# Mutations in a minibinder against periplasmic mercury ion-binding protein

Target, periplasmic mercury ion-binding protein: MKKLFAALALAAVAPAWAAMQTVTLSVPGMTCETCPITVKHALSKVDGVSKTEVSFEKRQAVVTFDDAKTSVQKLIKATEDAGYPSSVKH

Starting binder: SKEERLAEAKRLAAEARREAGKYSPELERMLEEVERKLDALKNATEDEVMLIRLFARPILRMPLEPEPNLRRIRALIEALIDVIDQAQ

Predicted starting complex, target first:
Amino acid sequence: MKKLFAALALAAVAPAWAAMQTVTLSVPGMTCETCPITVKHALSKVDGVSKTEVSFEKRQAVVTFDDAKTSVQKLIKATEDAGYPSSVKH
Amino acid sequence: SKEERLAEAKRLAAEARREAGKYSPELERMLEEVERKLDALKNATEDEVMLIRLFARPILRMPLEPEPNLRRIRALIEALIDVIDQAQ
């Protein structure tokens, strides 16, 4: 079931209309109650970001973005500029 | 609601003050004043909110430094101002 959803998401939708990508960023510096608010704000301001889900418990941000407008490197820079260095979670 | 947004703004200002205390006593004192102005807001009038925005503006115009602590303080203040703007 999870494998089927992942395959469907990659194959069915993005190439036809928009190249929406999702990345999970590890943000270990989110150690405070308000940290998720500032991380979400920083990522949401990047042109091309359509959805930002921040998990304080996991120290992660899941970002949905248009890869024609922005990139993972720009998302990482946005969190770094907000004082929250991040990296892609594998 | 306005009350929820003001409460969030107060929490963001308190965190910015704590982070500033790790960096600079002068910056901490400036943010203590921002906190004090937020505590005095009872009705969140447009004039009162604008004064807080203008008081915090010099911090927002500081150049980015390689030091993550200063970047976090700036990001907290940017988020604070956006929350306050939503309260109007």

All structures and binding effects described here are computed predictions, not measurements.

## Mutant 1: A79R

A79R replaces a small alanine in binder helix 4 with a long, positively charged arginine. The starting design has no reliable placement on the target, so no contacts can be assigned to Ala79. The binder bearing A79R is predicted to underperform the starting design. Its placement is also uncertain, which leaves the decline unexplained, and Ala79 stays.

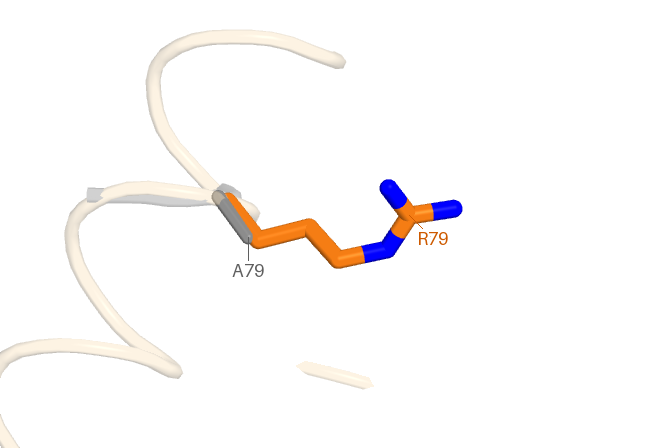
A79R with the old binder overlaid on the new pose, the old side chain gray and the new one orange; target residues, blue in the close-ups, are too distant to appear here. Only one of the repeated predictions is pictured each time, with dashes for its possible hydrogen bonds; only those that persist from model to model count as bonds in the text.

## Mutant 2: R72A

R72A trims Arg72, a binder helix 4 residue with no established partners, to a methyl group. Probably, R72A leaves the binder holding the target less tightly. The lost reach or charge may matter, but without a trustworthy pose we cannot tell which. The mutation is dropped.

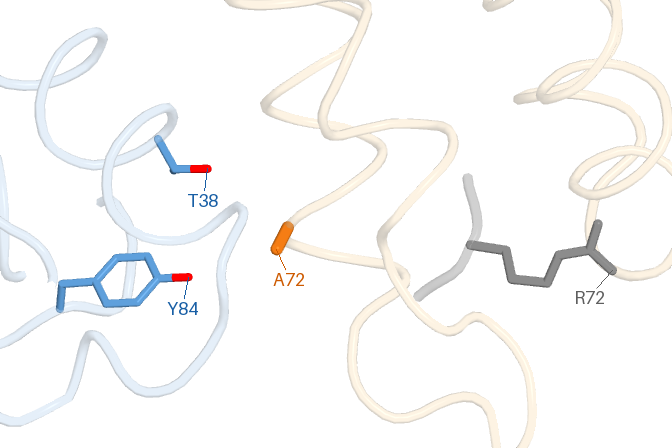
R72A with target Thr38 and Tyr84, the old binder overlaid on the new pose.

## Mutant 3: D82E

D82E keeps a negative charge in binder helix 4 but lengthens the side chain by one methylene. What Asp82 touches in the starting design is unclear. The mutation is worth a look, because it is predicted to impair binding. The mutant has no dependable pose to show why, and Asp82 is retained.

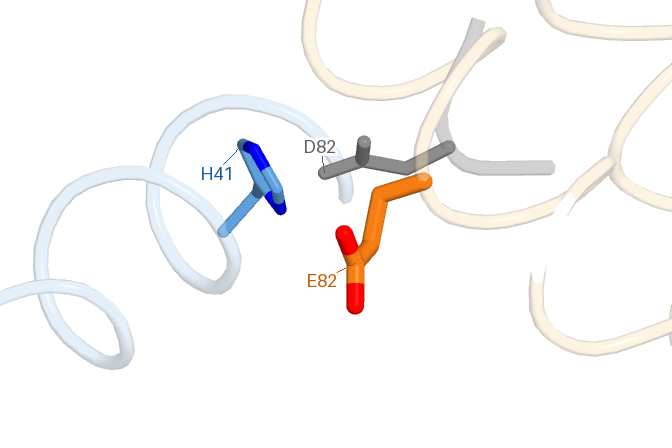
The binder's D82E mutation with target His41.

## Mutant 4: A75E

A75E adds bulk and negative charge at Ala75 in binder helix 4, whose contacts are likewise undefined. For the A75E variant, binding to the target probably deteriorates. The modelled complex is too uncertain to separate a size problem from a charge problem. Ala75 stays.

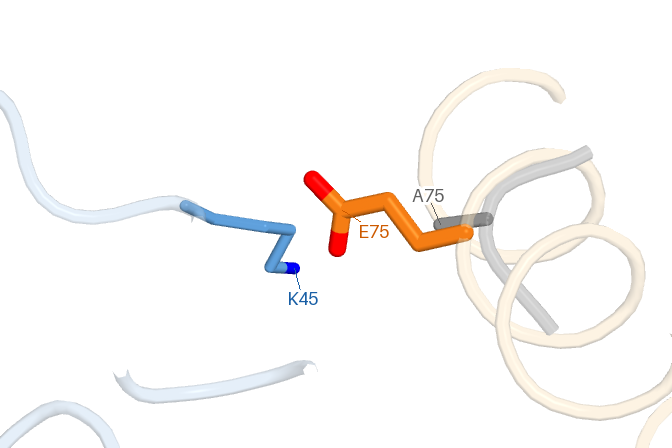
A75E with target Lys45, the old binder superimposed on the new pose.

## Mutant 5: R36E

R36E reverses the charge of Arg36 in binder helix 2, a residue with no assignable target partner. Relative to the best design so far, still the starting sequence, predicted binding is essentially unchanged. The binder's position remains unresolved, and the mutation is not carried forward.

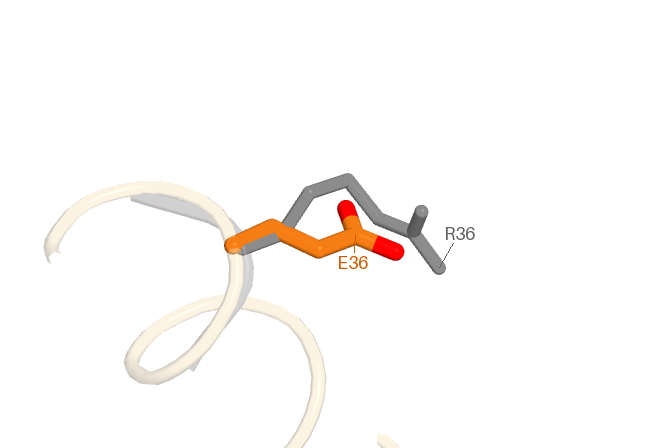
R36E with the old binder overlaid on the new pose and no target residue near enough to draw.

## Mutant 6: R11H

R11H exchanges Arg11 in binder helix 1 for a shorter, mostly neutral histidine. Again, the starting model cannot tell us what the arginine touches. The binder bearing R11H is predicted to fall short of the best design so far. No credible contacts emerge to account for this, and Arg11 is kept.

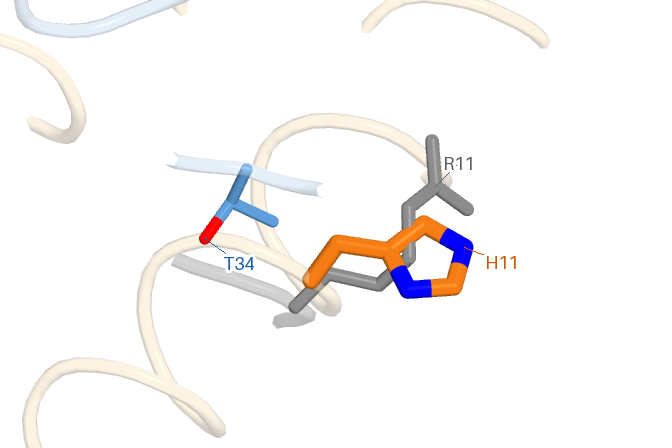
The binder's R11H mutation with target Thr34.

## Mutant 7: R72V

R72V puts a small, branched hydrocarbon in place of Arg72 in binder helix 4, whose partners are still undefined. Probably, this leaves the binder attached less tightly. No reliable pose results. Valine is a poor helix former, but helix-friendly alanine also loses ground, so removal of the arginine is the likelier common cause. Arg72 stays.

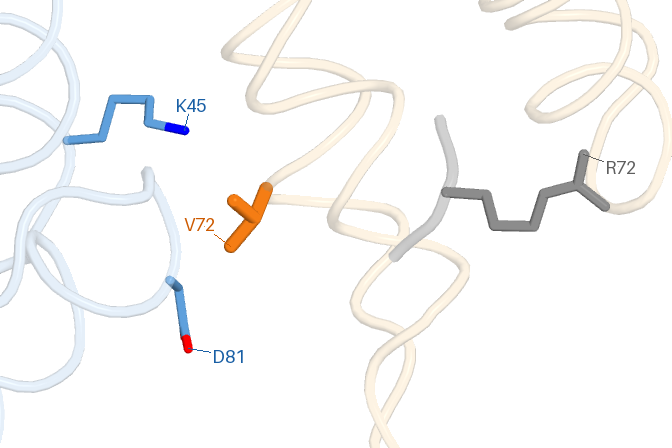
R72V with target Lys45 and Asp81, the old binder superimposed on the new pose.

## Mutant 8: R72I

R72I gives the same unplaced binder arginine a larger hydrophobic replacement, isoleucine. It deserves a look, because it is expected to weaken binding. The pose is again uncertain, so we can infer only that more hydrocarbon does not make up for arginine. The starting design remains the best so far.

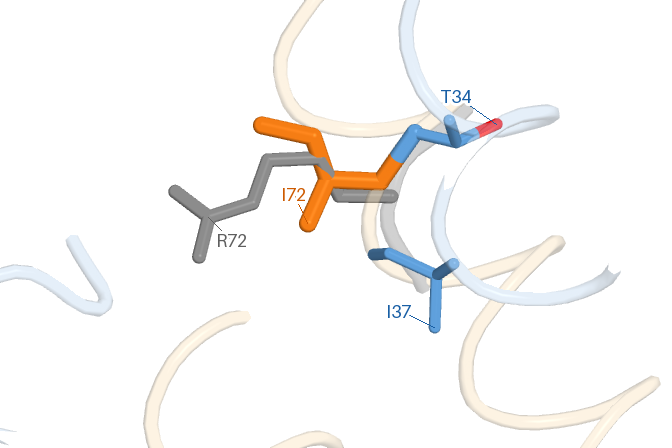
R72I with target Thr34 and Ile37, the old binder overlaid on the new pose.

## Mutant 9: L76H

L76H swaps the nonpolar Leu76 of binder helix 4, which has no defined target contacts, for histidine. For the L76H variant, predicted binding improves greatly.

The binder now takes a well-defined position on the target. His76 forms hydrogen bonds with target Thr34 and Thr38 and also rests against Thr38. These threonines lie one turn apart on a target helix, presenting their hydroxyl groups on the same face. An imidazole ring can both donate and accept hydrogen bonds, whereas a leucine side chain does neither, so histidine plausibly anchors the binder to this polar patch. L76H is carried forward.

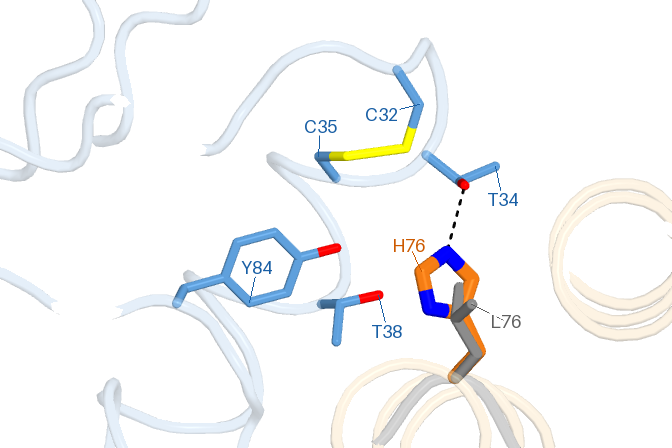
L76H with target Cys32, Thr34, Cys35, Thr38 and Tyr84.

## Mutant 10: K42E

K42E, made on the L76H design, reverses the charge of Lys42, a binder loop residue with no persistent target contact. Relative to the best design so far, computed binding deteriorates. Glu42 makes no lasting contact either, so the interface offers no direct explanation. Lys42 is retained.

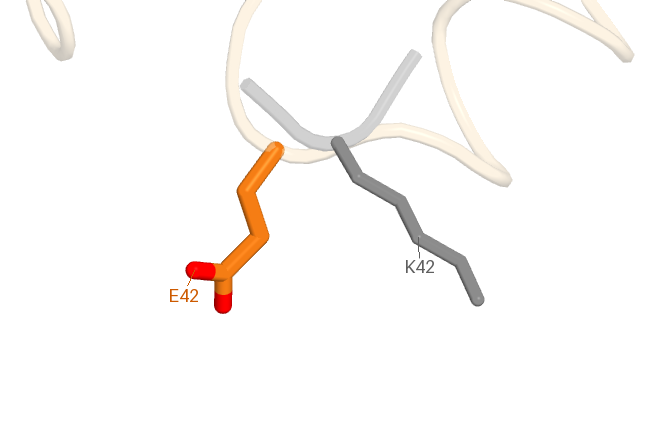
K42E with the old binder superimposed on the new pose and no target residue within drawing range.

## Mutant 11: R72S

R72S shortens Arg72 of binder helix 4 to serine. In the L76H design, this arginine hydrogen-bonds to the backbone of target Gly83 and lies against Gly83 and Tyr84, both in a target loop. The binder bearing R72S is predicted to underperform the best design so far by a wide margin.

The mutant no longer has a reliable placement, even with His76 present. Serine can form hydrogen bonds, but it is probably too short to reach the loop backbone or cover the tyrosine. Lost reach would also fit the alanine, valine and isoleucine results. Arg72 stays.

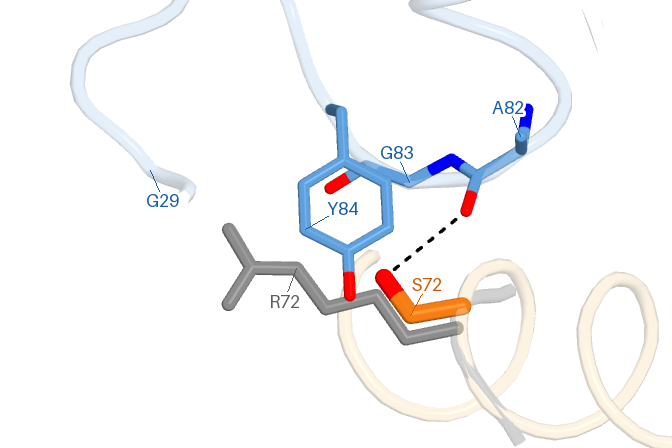
R72S with target Gly29, Ala82, Gly83 and Tyr84.

## Mutant 12: D82N

D82N converts Asp82 of binder helix 4, which rests against target His41, into a neutral amide of nearly the same size. Probably, D82N leaves the binder holding the target more tightly.

Asn82 still sits against target His41, and the changes in contact occur elsewhere. Binder Phe55 in helix 3 now meets target Thr34 and Ile37, and binder His76 adds packing against Thr34. Meanwhile, binder helix 1 gives up contacts: Glu8 leaves target Ile37, Leu12 leaves target Thr34, and Arg11 loses a salt bridge with target Glu33.

Removing the charge may let the binder settle differently, favoring helices 3 and 4. That reading is compatible with D82E, which keeps the charge and fares worse on the starting sequence, although the His41 contact alone does not explain the gain. D82N joins L76H in the best design so far.

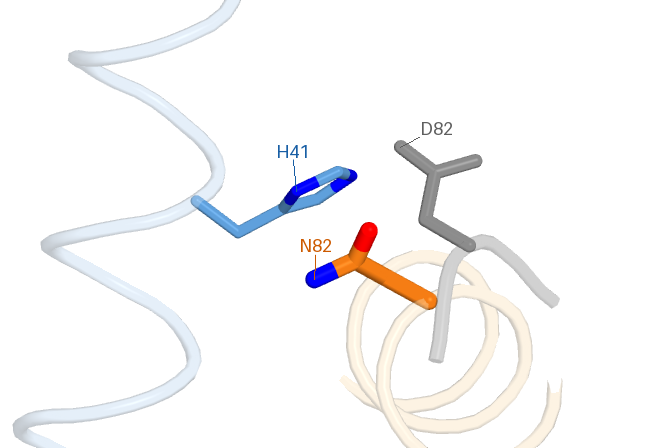
The binder's D82N mutation with target His41.

## Mutant 13: P58D

P58D places aspartate in binder helix 3, where Pro58 has no consistent contact with the target. The mutation is worth a look, because it is predicted to improve binding.

Asp58 nestles against target Cys32 and Thr34 and hydrogen-bonds to both the backbone and the side chain of Thr34. Binder His76 also gains packing against target Cys35 and Tyr84. Thr34 lies where a target loop turns into a helix, and such places often expose backbone NH groups. A carboxylate can accept hydrogen bonds from an NH and a neighboring hydroxyl together, which probably explains the fit. Removing proline may also relax the binder's helix, but this mutant cannot separate the two effects. P58D is carried forward with L76H and D82N.

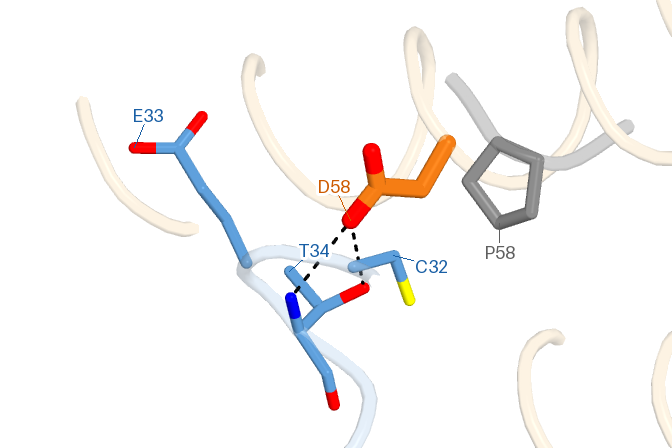
P58D with target Cys32, Glu33 and Thr34, the old binder overlaid on the new pose.

## Mutant 14: R71N

R71N replaces Arg71 of binder helix 4, which leans on target Asp81 and forms a salt bridge with it. For the R71N variant, binding probably stays about the same.

Asn71 only grazes target Asp81, Ala82 and Gly83, and the salt bridge is gone. That ion pair apparently contributes little, perhaps because water solvates the separate charges nearly as well. With no clear gain, the design keeps Arg71.

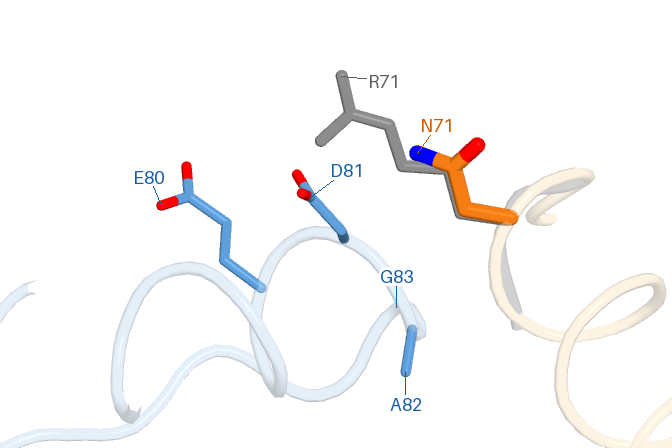
R71N with target Glu80, Asp81, Ala82 and Gly83.

## Mutant 15: P68I

P68I introduces isoleucine in binder helix 4, where Pro68 just brushes target Gly83. Relative to the best design so far, predicted binding holds roughly level.

Ile68 packs against target Gly83 and Pro85, and binder Arg71 gains a hydrogen bond to the backbone of target Glu80. These additions may be too peripheral to matter: a more extensive interface need not be a better one. The mutation is not adopted.

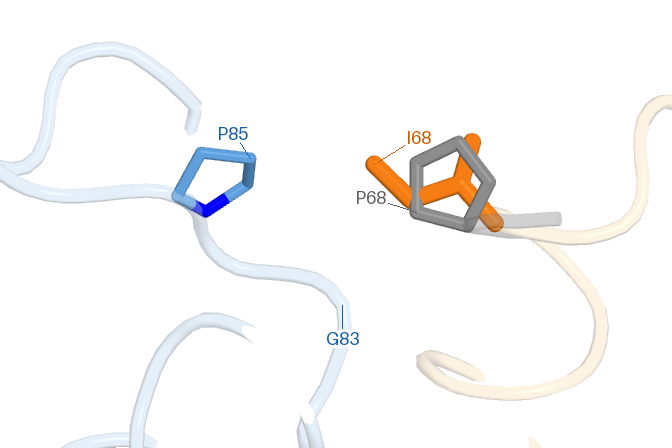
P68I with target Gly83 and Pro85.

## Mutant 16: R72L

R72L substitutes leucine for Arg72 in binder helix 4, which still lies against target Gly83 and Tyr84 and hydrogen-bonds to the Gly83 backbone. The binder bearing R72L is predicted to underperform the best design so far.

Leu72 preserves the packing against both target residues but loses the hydrogen bond. This suggests that covering the loop is not enough, and that the position needs a hydrogen-bond donor at the end of a long side chain. Alanine, valine, isoleucine, serine and leucine all lack that combination, and all also remove the positive charge. Arg72 is retained.

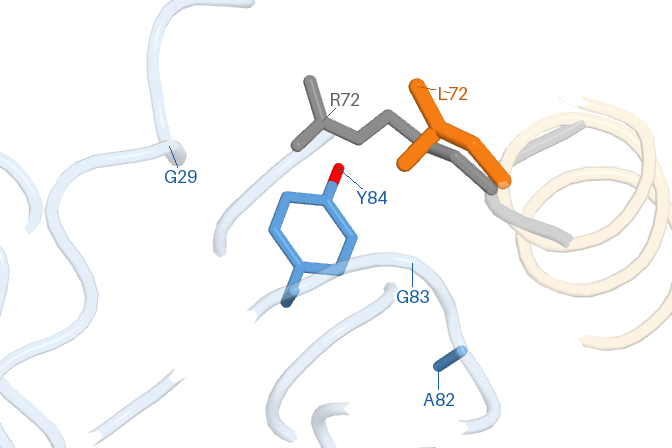
R72L with target Gly29, Ala82, Gly83 and Tyr84.

## The final design: P58D, L76H and D82N

The best design overall carries P58D, L76H and D82N. It is predicted to bind far better than the starting design, and its interface is modelled with confidence.

Final binder: SKEERLAEAKRLAAEARREAGKYSPELERMLEEVERKLDALKNATEDEVMLIRLFARDILRMPLEPEPNLRRIRAHIEALINVIDQAQ

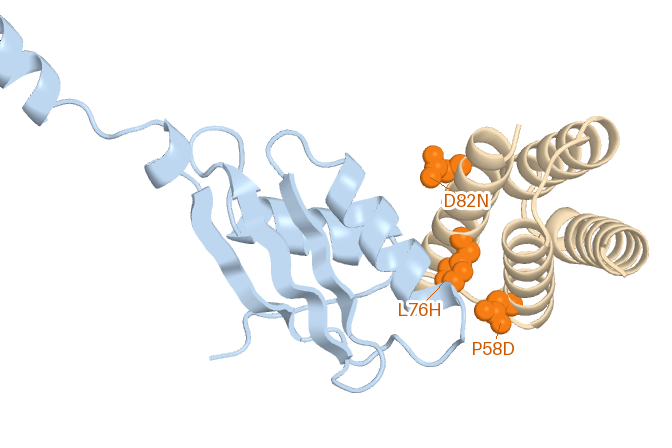
The whole final complex, with the target pale blue, the binder pale orange and the side chains that differ from the start as orange spheres.

## What this target wants from a binder

The predictions favor well-placed hydrogen bonds from binder helices 3 and 4. At the center, position 76 does much better with histidine than with leucine. In the final model, His76 hydrogen-bonds to target Thr34, Thr38 and Tyr84 while packing against them and Cys35. Binder position 72 favors arginine, which both covers the target's Gly83–Tyr84 loop and bonds to its backbone. Position 58 favors aspartate, a short acceptor for target Thr34, and position 82 favors neutral asparagine beside target His41.

Hydrophobic and small residues support these contacts. Binder Leu51 and Phe55 cover target Ile37, and binder Glu78 adds a salt bridge to target Lys45, though none of these three is tested by mutation. Binder Ala75 fits against target Ala82, and binder Ala79 against target Thr38 and His41. Both probably do best kept small, although the evidence is a single charged replacement at each, made on a design with an uncertain pose.

The predictions argue against replacing binder Arg72, putting bulky charged residues at 75 or 79, or leaving an acid at 82. They also disfavor R11H and K42E, for reasons the contacts do not reveal. Binder positions 36, 68 and 71 tolerate the substitutions tried, with no clear change in predicted binding.